# Side-chain swaps in a nanobody against acyl carrier protein

The target is a bacterial acyl carrier protein, one of a family of small, acidic proteins that hold growing acyl chains during biosynthesis. The site considered here spans several helices and their connecting loops, and mixes hydrophobic side chains with charged ones.

Target sequence: MATREEIFEKVQAALVDALAVDDDEVTPEATLVGDLGAESIDFLDIVFRLEKGFDISIPRGELFPEDILTSADYVVDGKINEAGLALLKERMPFADLSTFEKNPEVQEFATQLTVQDMCNFVESKLSDAA

The binder is a nanobody, a single antibody domain with three variable loops, CDR1 to CDR3, on a supporting framework.

Starting nanobody: QVQLQESGGGLVQAGGSLRLSCAASAALSSFDAYGWYRQAPGKERAAAAAANRGGRTIAADSVKGRFTISRDNAKNTVYLQMNSLKPEDTAVYYCAAANPESMFLFYWGQGTQVTVSS

A model of the two together, with the target as the first chain:
């Protein structure tokens, strides 16, 4: 089982390589979009690097539960309702959604993701594979 | 609503080549990124190759050097050239394009089957 420090180091290296940032910019609290400048293609690049670096599979639906984010049952006027938020928390135990809950706009979903969330996700994948 | 339609799938022998096409109902310049996902039997859908509006391309390690993504902006069409195909490449291939208003939400095509026989 990789340690949390080993996970962080590999996640940091993937982000440095994918985003062309300095390693000291990659802190646990840094947001991938706002702080590190990630774009749509960069998230795919990050996923590819993590899959290779940890020898894991990261299906899109595990990071981005698109079925919830696009459902008329859970999204009204571009915002996720209470039932949708409950499902997101259930599906994404690795992510801290506390800030997102205050203004749950679908188009802002990815902008709240942090380096810590990515590390938590990788840790959960490695635990499930064990 | 944007429509994506894949074509070009089929049966091919290992070592062979196929070229997939994805026709979009909107200009390709209206997307931040586009690319190809695939879903092998018994597996979940995973990204294979992608490009951004500026022409940067990326690919999963399993297909690097073998798959090349390209586009024709005048035809609103994205291509996936698949060379040196292996039985492991057998999957349904889906075209995807990133919604610029919600960067991680994609428009999806219906998929095209690629079968690589040994």
């Amino acid at each position: 089982m990789a340690t949390r420090e080993e996970i962080f180091e590999k996640v940091q290296a993937a982000l440095v390589d994918a985003l062309a940032v300095d390693d000291d910019e990659v802190t646990p609290e840094a947001t991938l979009v706002g702080d590190l400048g990630a774009e749509s293609i960069d998230f795919l690049d990050i996923v590819f690097r993590l899959e290779k670096g940890f020898d894991i599979s990261i299906p899109r639906g595990e990071l981005f539960p698109e079925d919830i984010l696009t459902s008329a049952d859970y999204v009204v006027d571009g915002k996720i309702n209470e039932a949708g938020l409950a499902l997101l928390k259930e599906r994404m135990p690795f992510a801290d959604l506390s800030t997102f809950e205050k203004n749950p706009e679908v188009q802002e979903f990815a902008t709240q993701l942090t380096v810590q969330d990515m590390c938590n996700f990788v840790e959960s994948k490695l635990s499930d594979a064990a | 609503q944007v429509q994506l339609q894949e074509s070009g799938g089929g049966l091919v022998q290992a070592g062979g080549s196929l070229r997939l096409s994805c026709a979009a109902s909107a200009a390709l310049s209206s997307f931040d990124a586009y690319g190809w996902y695939r879903q092998a039997p018994g597996k979940e859908r995973a990204a294979a190759a992608a490009a951004n509006r500026g022409g940067r391309t990326i690919a999963a390690d399993s297909v690097k050097g073998r798959f090349t993504i390209s586009r024709d902006n005048a035809k609103n069409t994205v291509y996936l050239q698949m060379n040196s195909l292996k039985p492991e490449d057998t999957a349904v291939y889906y075209c995807a394009a990133a919604n610029p208003e919600s960067m991680f939400l994609f428009y999806w095509g219906q998929g095209t089957q690629v079968t690589v026989s040994s």

Residues are numbered sequentially along each chain, without an antibody numbering scheme. All structures and binding effects here come from computation, and none is measured.

At the start, the binder's CDR2 lies against target I41, L44, D45 and F48, with its R56 forming salt bridges to target D42 and D45. CDR3 reaches from target V33 and S40 across to F64 and A110, while the framework meets target F48, K52 and R60. Each mutant is made from, and compared with, the best design so far, called the template.

## M103L/F106E

Swapping M103L/F106E in CDR3 leaves predicted binding about the same. Like methionine, leucine touches target V33 and hydrogen-bonds to S40 through the backbone, though it trades E39 for F43 and A110. At binder position 106, phenylalanine lay against target R60, whereas glutamate rests on T70. The exchanges may be minor or may offset each other, and the starting design remains the template.

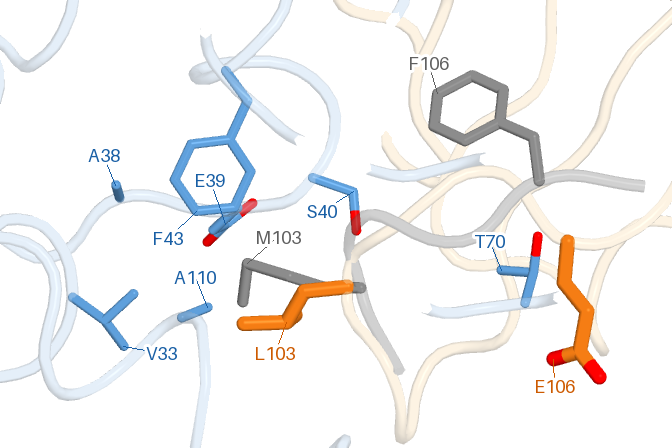
M103L/F106E near target V33, S40, F43 and T70, with old side chains in gray, new ones in orange and target residues in blue. In every panel, a dashed line is a polar contact in that particular model; some don't hold up in repeat predictions, and the text doesn't count them.

## R56K/F104K

With R56K in CDR2 and F104K in CDR3, predicted binding is weaker. Lysine 56 preserves the salt bridges to target D42 and D45 and adds a hydrogen bond to the backbone of A18. Lysine 104, however, gives up the phenylalanine's contacts with target F43, F64 and A110 and touches T70 instead. Putting a charge where a ring met hydrophobic surface is the likelier cost. Neither swap is kept.

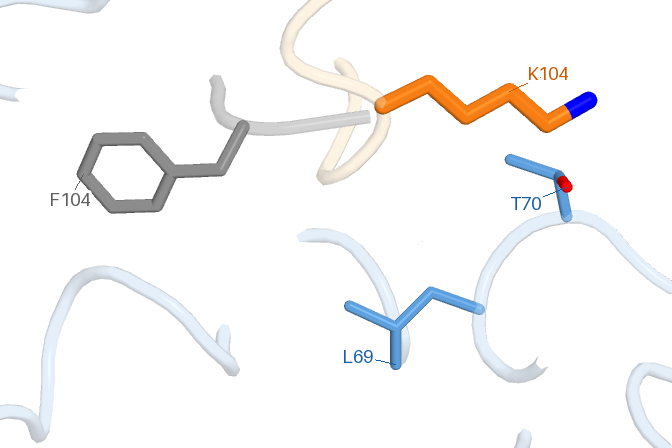
F104K beside target L69 and T70, with the old binder laid onto the new pose.

## E101S/F104Y

The CDR3 mutant E101S/F104Y is predicted to bind more weakly than the template. Binder E101 only grazed target Q107, and serine makes no lasting contact. Tyrosine 104 still meets target F64 and gains L69, but loses F43, A110 and the backbone hydrogen bond to R60. Its hydroxyl may suit this nonpolar patch poorly, although the serine could also contribute. The template is unchanged.

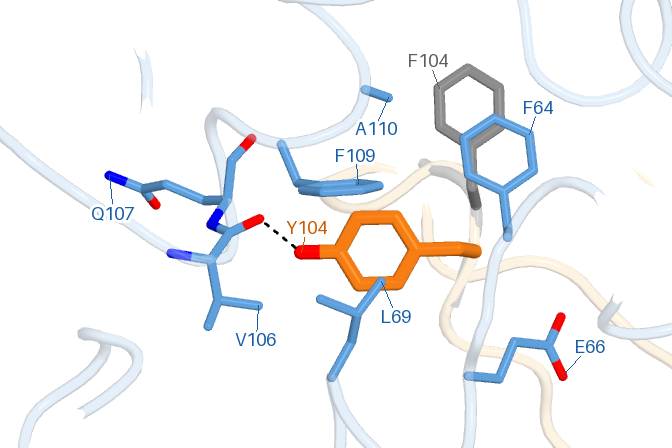
F104Y among target residues including F64, L69 and A110.

## A50I/E101G

Combining A50I in CDR2 with E101G in CDR3 weakens predicted binding. In the template, binder A50 sits just within reach of target I41 and L44, and E101 brushes Q107. The mutant cannot be placed reliably on the target, so its contacts offer no explanation. Isoleucine might crowd a tight space, or glycine might loosen the loop. Both swaps are dropped.

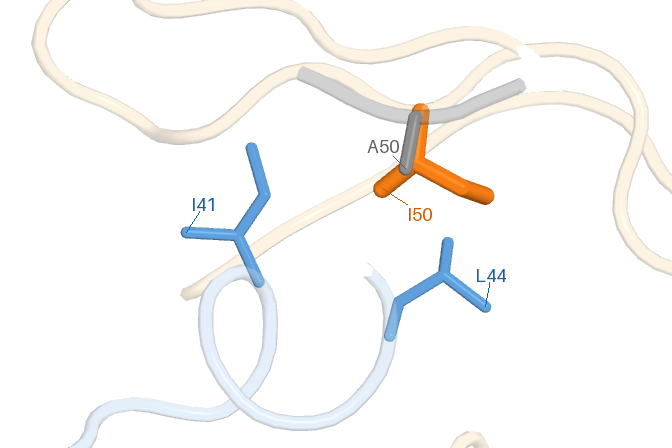
A50I next to target I41 and L44.

## N52I/I58W

Predicted binding is far weaker for the CDR2 pair N52I/I58W. Binder N52 originally rests against target I41, while I58 fits against I41, L44, D45 and F48. The mutant's position on the target is too uncertain to interpret. Tryptophan may simply be too bulky for a spot already so closely surrounded, but the loss of the polar asparagine could matter too. The starting design stays in place.

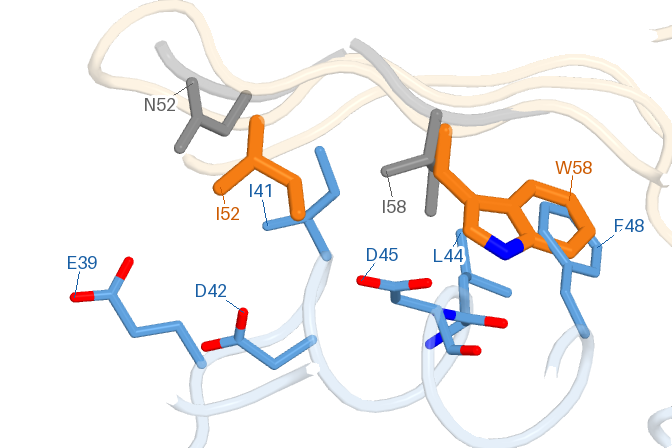
N52I/I58W near target I41, L44, D45 and F48, with the mutant laid onto the earlier design's pose.

## I58V/L105F

I58V in CDR2 together with L105F in CDR3 gives stronger predicted binding. Valine, one carbon smaller than isoleucine, keeps target I41, D45 and F48 but releases L44. At binder position 105, leucine touched target V106, whereas phenylalanine reaches L44, which the framework's A47 now meets as well. Binder R56 also gains a hydrogen bond to the backbone of target A18.

The swaps may be complementary, with one loop yielding room around a hydrophobic target residue and the other filling it, though their effects are not separated. This mutant becomes the template.

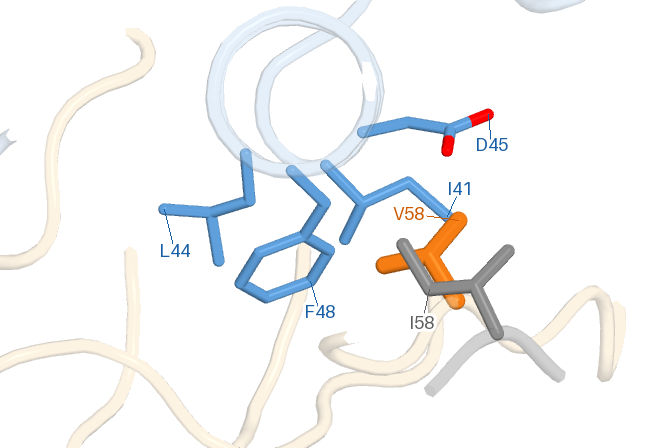
I58V against target I41, L44, D45 and F48.

## A33G/F104V

Making A33G in CDR1 and F104V in CDR3 leads to weaker predicted binding. Glycine, like alanine, makes only glancing contact with target S40 and I41. In the current template, binder F104 spans target F64, E66, L69, F109 and A110, of which valine retains just F64. Binder R56 also loses its bonds to target A18 and D45. Valine may be too short for this patch, and glycine may add unhelpful flexibility. Neither is carried forward.

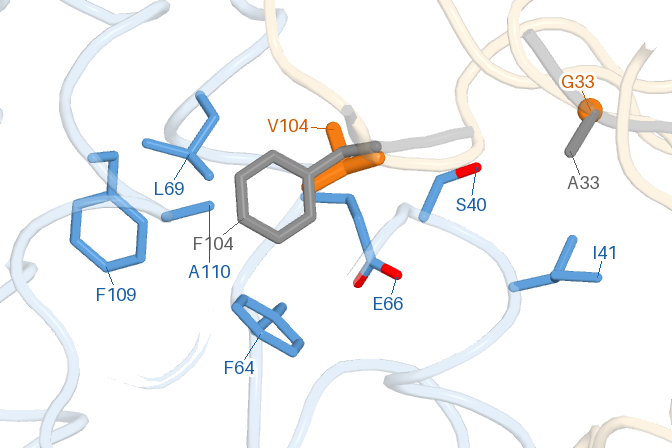
A33G/F104V with target S40, I41, F64, L69 and A110.

## A33G/A50T

For A33G in CDR1 and A50T in CDR2, predicted binding is much weaker. Both binder alanines lie at the edge of contact with target I41, with A33 also near S40 and A50 near L44. No dependable arrangement of the complex emerges, so the cause is uncertain. Both mutants with a branched residue at position 50 behave this way, suggesting that light contact need not mean spare room. The template stands.

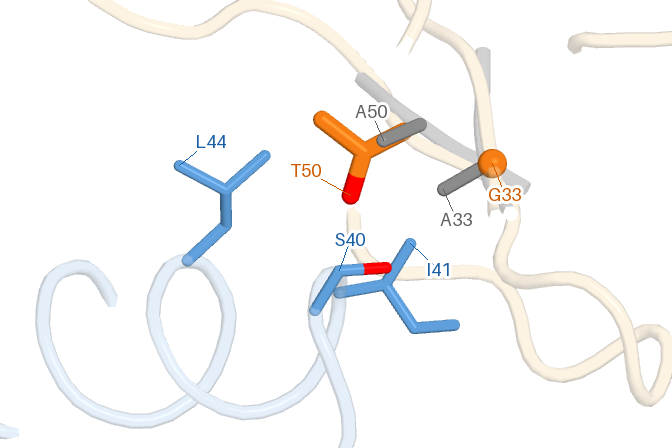
A33G/A50T near target S40, I41 and L44, with the mutant laid onto the earlier design's pose.

## A98P/M103L

The CDR3 swaps A98P/M103L make predicted binding weaker. Proline sits more firmly against target S40 than alanine did. Leucine 103 keeps target S40 and F43 and gains A110, but leaves V33 and E39. Meanwhile, binder F105 moves from target L44 to T70 and V106, and binder A47 loses L44 too. Since M103L appeared earlier in a neutral mutant, the rigid proline is the more likely cause, perhaps by reshaping the loop. The pair is discarded.

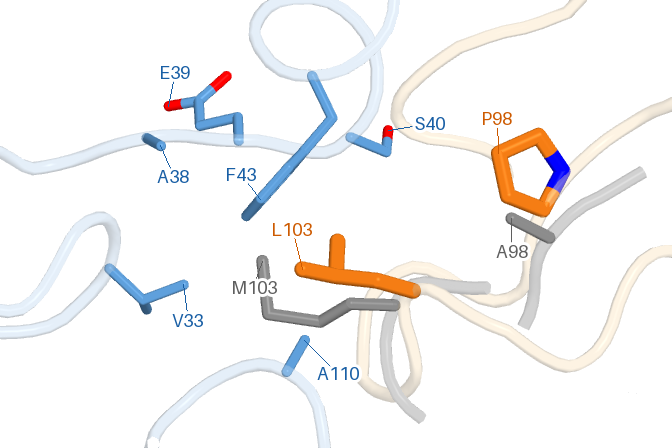
A98P/M103L near target V33, E39, S40, F43 and A110.

## M103Y/F104I

Predicted binding is stronger with M103Y/F104I, at adjacent CDR3 positions. Tyrosine covers the methionine's target partners, V33, E39, S40 and F43, and extends to A110. Isoleucine keeps target E66 and L69 while giving up F64, F109 and A110. Binder D32 also settles against target S40.

Position 104 thus touches less of the target, much as it did with valine, so contact loss alone cannot explain the outcomes there. The larger neighbor may compensate, or isoleucine may fit better. Both swaps enter the template.

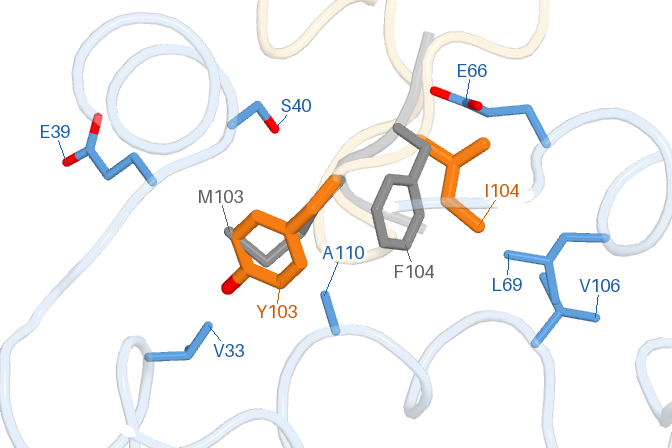
M103Y/F104I with target V33, E39, S40, E66, L69 and A110.

## D32A/R56W

D32A in CDR1 plus R56W in CDR2 makes predicted binding far weaker. Binder D32 hydrogen-bonded to the side chain and backbone of target S40, which alanine scarcely reaches. Tryptophan 56 lies against target I41 but cannot replace the arginine's salt bridges to D42 and D45. Each swap removes polar partners, and the new hydrophobic contact appears to be poor compensation. The template keeps D32 and R56.

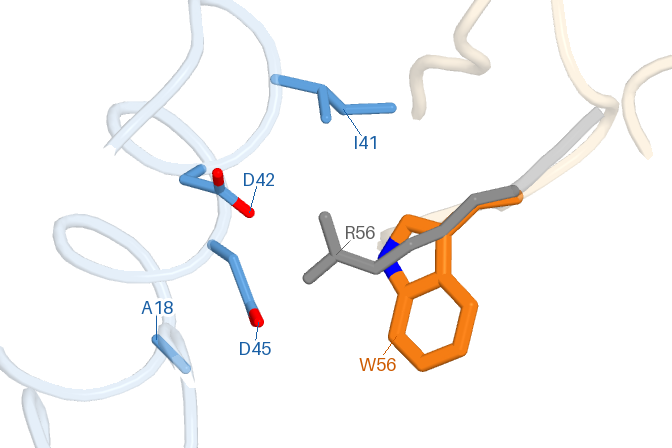
R56W near target A18, I41, D42 and D45.

## Y103R/F106A

The mutant carrying Y103R/F106A in CDR3 has stronger predicted binding. Arginine loses the tyrosine's contact with target A110 but retains V33, S40 and F43, and forms a salt bridge with E39 and a backbone hydrogen bond to S40. Its long stem and charged tip plausibly suit a hydrophobic surface bordered by an acid.

At binder position 106, alanine largely gives up the phenylalanine's contact with target T70, suggesting that the ring is dispensable. Binder E101 also gains a hydrogen bond to target Q107. This pair is carried forward as the new template.

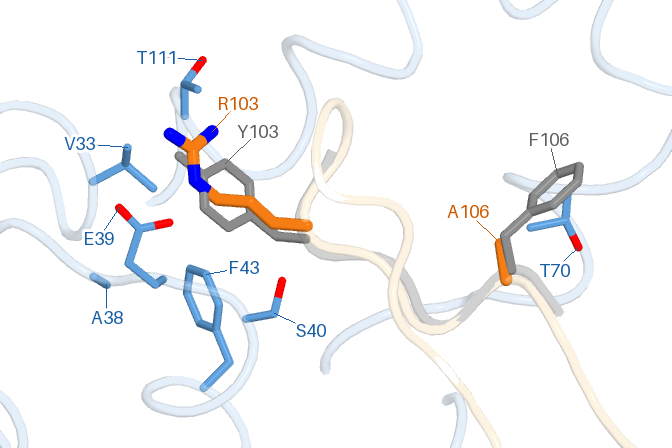
Y103R/F106A near target V33, E39, S40, F43 and T70.

## A98Q/R103Y

With A98Q/R103Y in CDR3, predicted binding is essentially unchanged. Tyrosine regains target A110 but forfeits the salt bridge to E39. Glutamine 98 reaches target S40, which alanine only skimmed, and hydrogen-bonds to its backbone. Elsewhere, binder D32, R56 and E101 lose hydrogen bonds to target S40, A18 and Q107, respectively. Gains and losses may balance, and the template is retained.

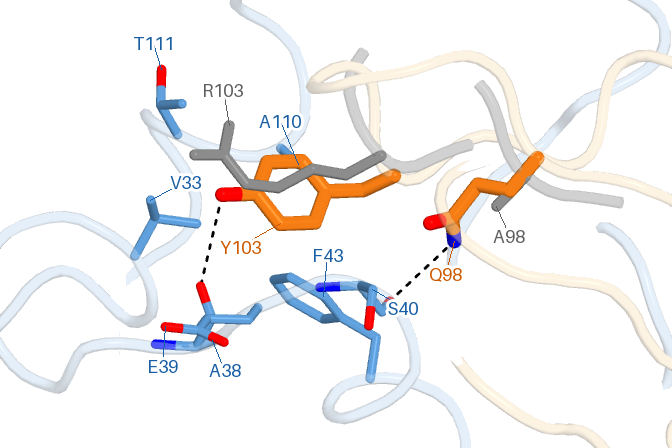
A98Q/R103Y beside target V33, E39, S40, F43 and A110.

## R103Y/F105L

Pairing R103Y with F105L in CDR3 weakens predicted binding greatly. Tyrosine again touches target E39 without a salt bridge. Leucine 105 abandons the phenylalanine's contact with target L44 and hovers near E66 and T70, while binder A47 also loses L44. The previous mutant accommodated the same tyrosine, which points to F105L as the larger cost, although glutamine 98 may have helped there. Neither swap is adopted.

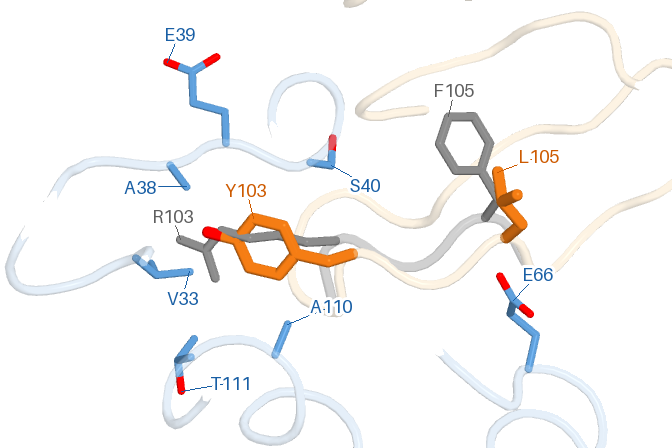
R103Y/F105L with target V33, E39, S40, E66 and A110.

## D32N/R103Y

When D32N in CDR1 accompanies R103Y in CDR3, predicted binding is weaker. Asparagine keeps the hydrogen bond to target S40 and removes a negative charge close to target E39, which would ordinarily seem helpful. Tyrosine 103 reaches target A110 and T111 but loses F43 and the salt bridge to E39. Those losses may outweigh any relief from repulsion, and the template stays as it is.

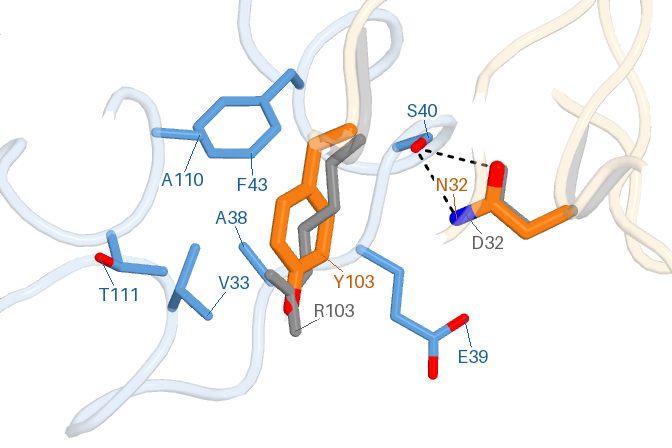
D32N/R103Y near target V33, E39, S40, F43, A110 and T111.

## The final design

The best design overall is the one produced by Y103R/F106A. Relative to the start it carries I58V/M103R/F104I/L105F/F106A. Its predicted binding is far stronger, and its interface is modelled with confidence.

Final nanobody: QVQLQESGGGLVQAGGSLRLSCAASAALSSFDAYGWYRQAPGKERAAAAAANRGGRTVAADSVKGRFTISRDNAKNTVYLQMNSLKPEDTAVYYCAAANPESRIFAYWGQGTQVTVSS

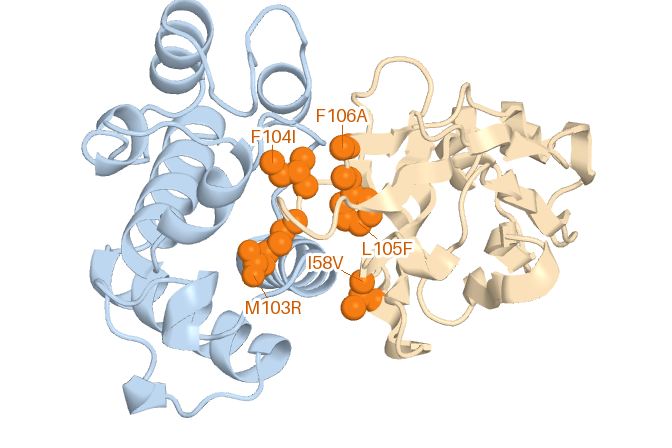
The final complex, with the target in pale blue, the binder in pale orange and side chains that differ from the start as orange spheres.

## What the predictions favor

Because every mutant combines swaps, preferences at single positions are inferences. The predictions favor close hydrophobic coverage of target I41, L44 and F48, with a compact valine at binder position 58 and a phenylalanine at 105 that reaches L44. Binder position 104 suits a sizeable nonpolar residue, here isoleucine against target E66 and L69, while alanine suffices at 106.

Around this core, the predictions favor long, positive side chains facing the target's acids: binder R56 for D42 and D45, and R103 for E39, although tyrosine can serve at 103 in some combinations. Binder D32 supplies a hydrogen bond to target S40, and E101 one to Q107. The unchanged framework adds support through binder A47 and A60 at target F48, D61 at K52, and Y37, R45 and W108 at R60.

The swaps to avoid are those seen in mutants with weaker predicted binding: glycine at binder position 33, branched residues at 50, tryptophan at 56 or 58, proline at 98, and lysine, tyrosine or valine at 104. Particular caution applies to changes that withdraw the binder from target L44 or strip away its polar partners for S40, D42 and D45.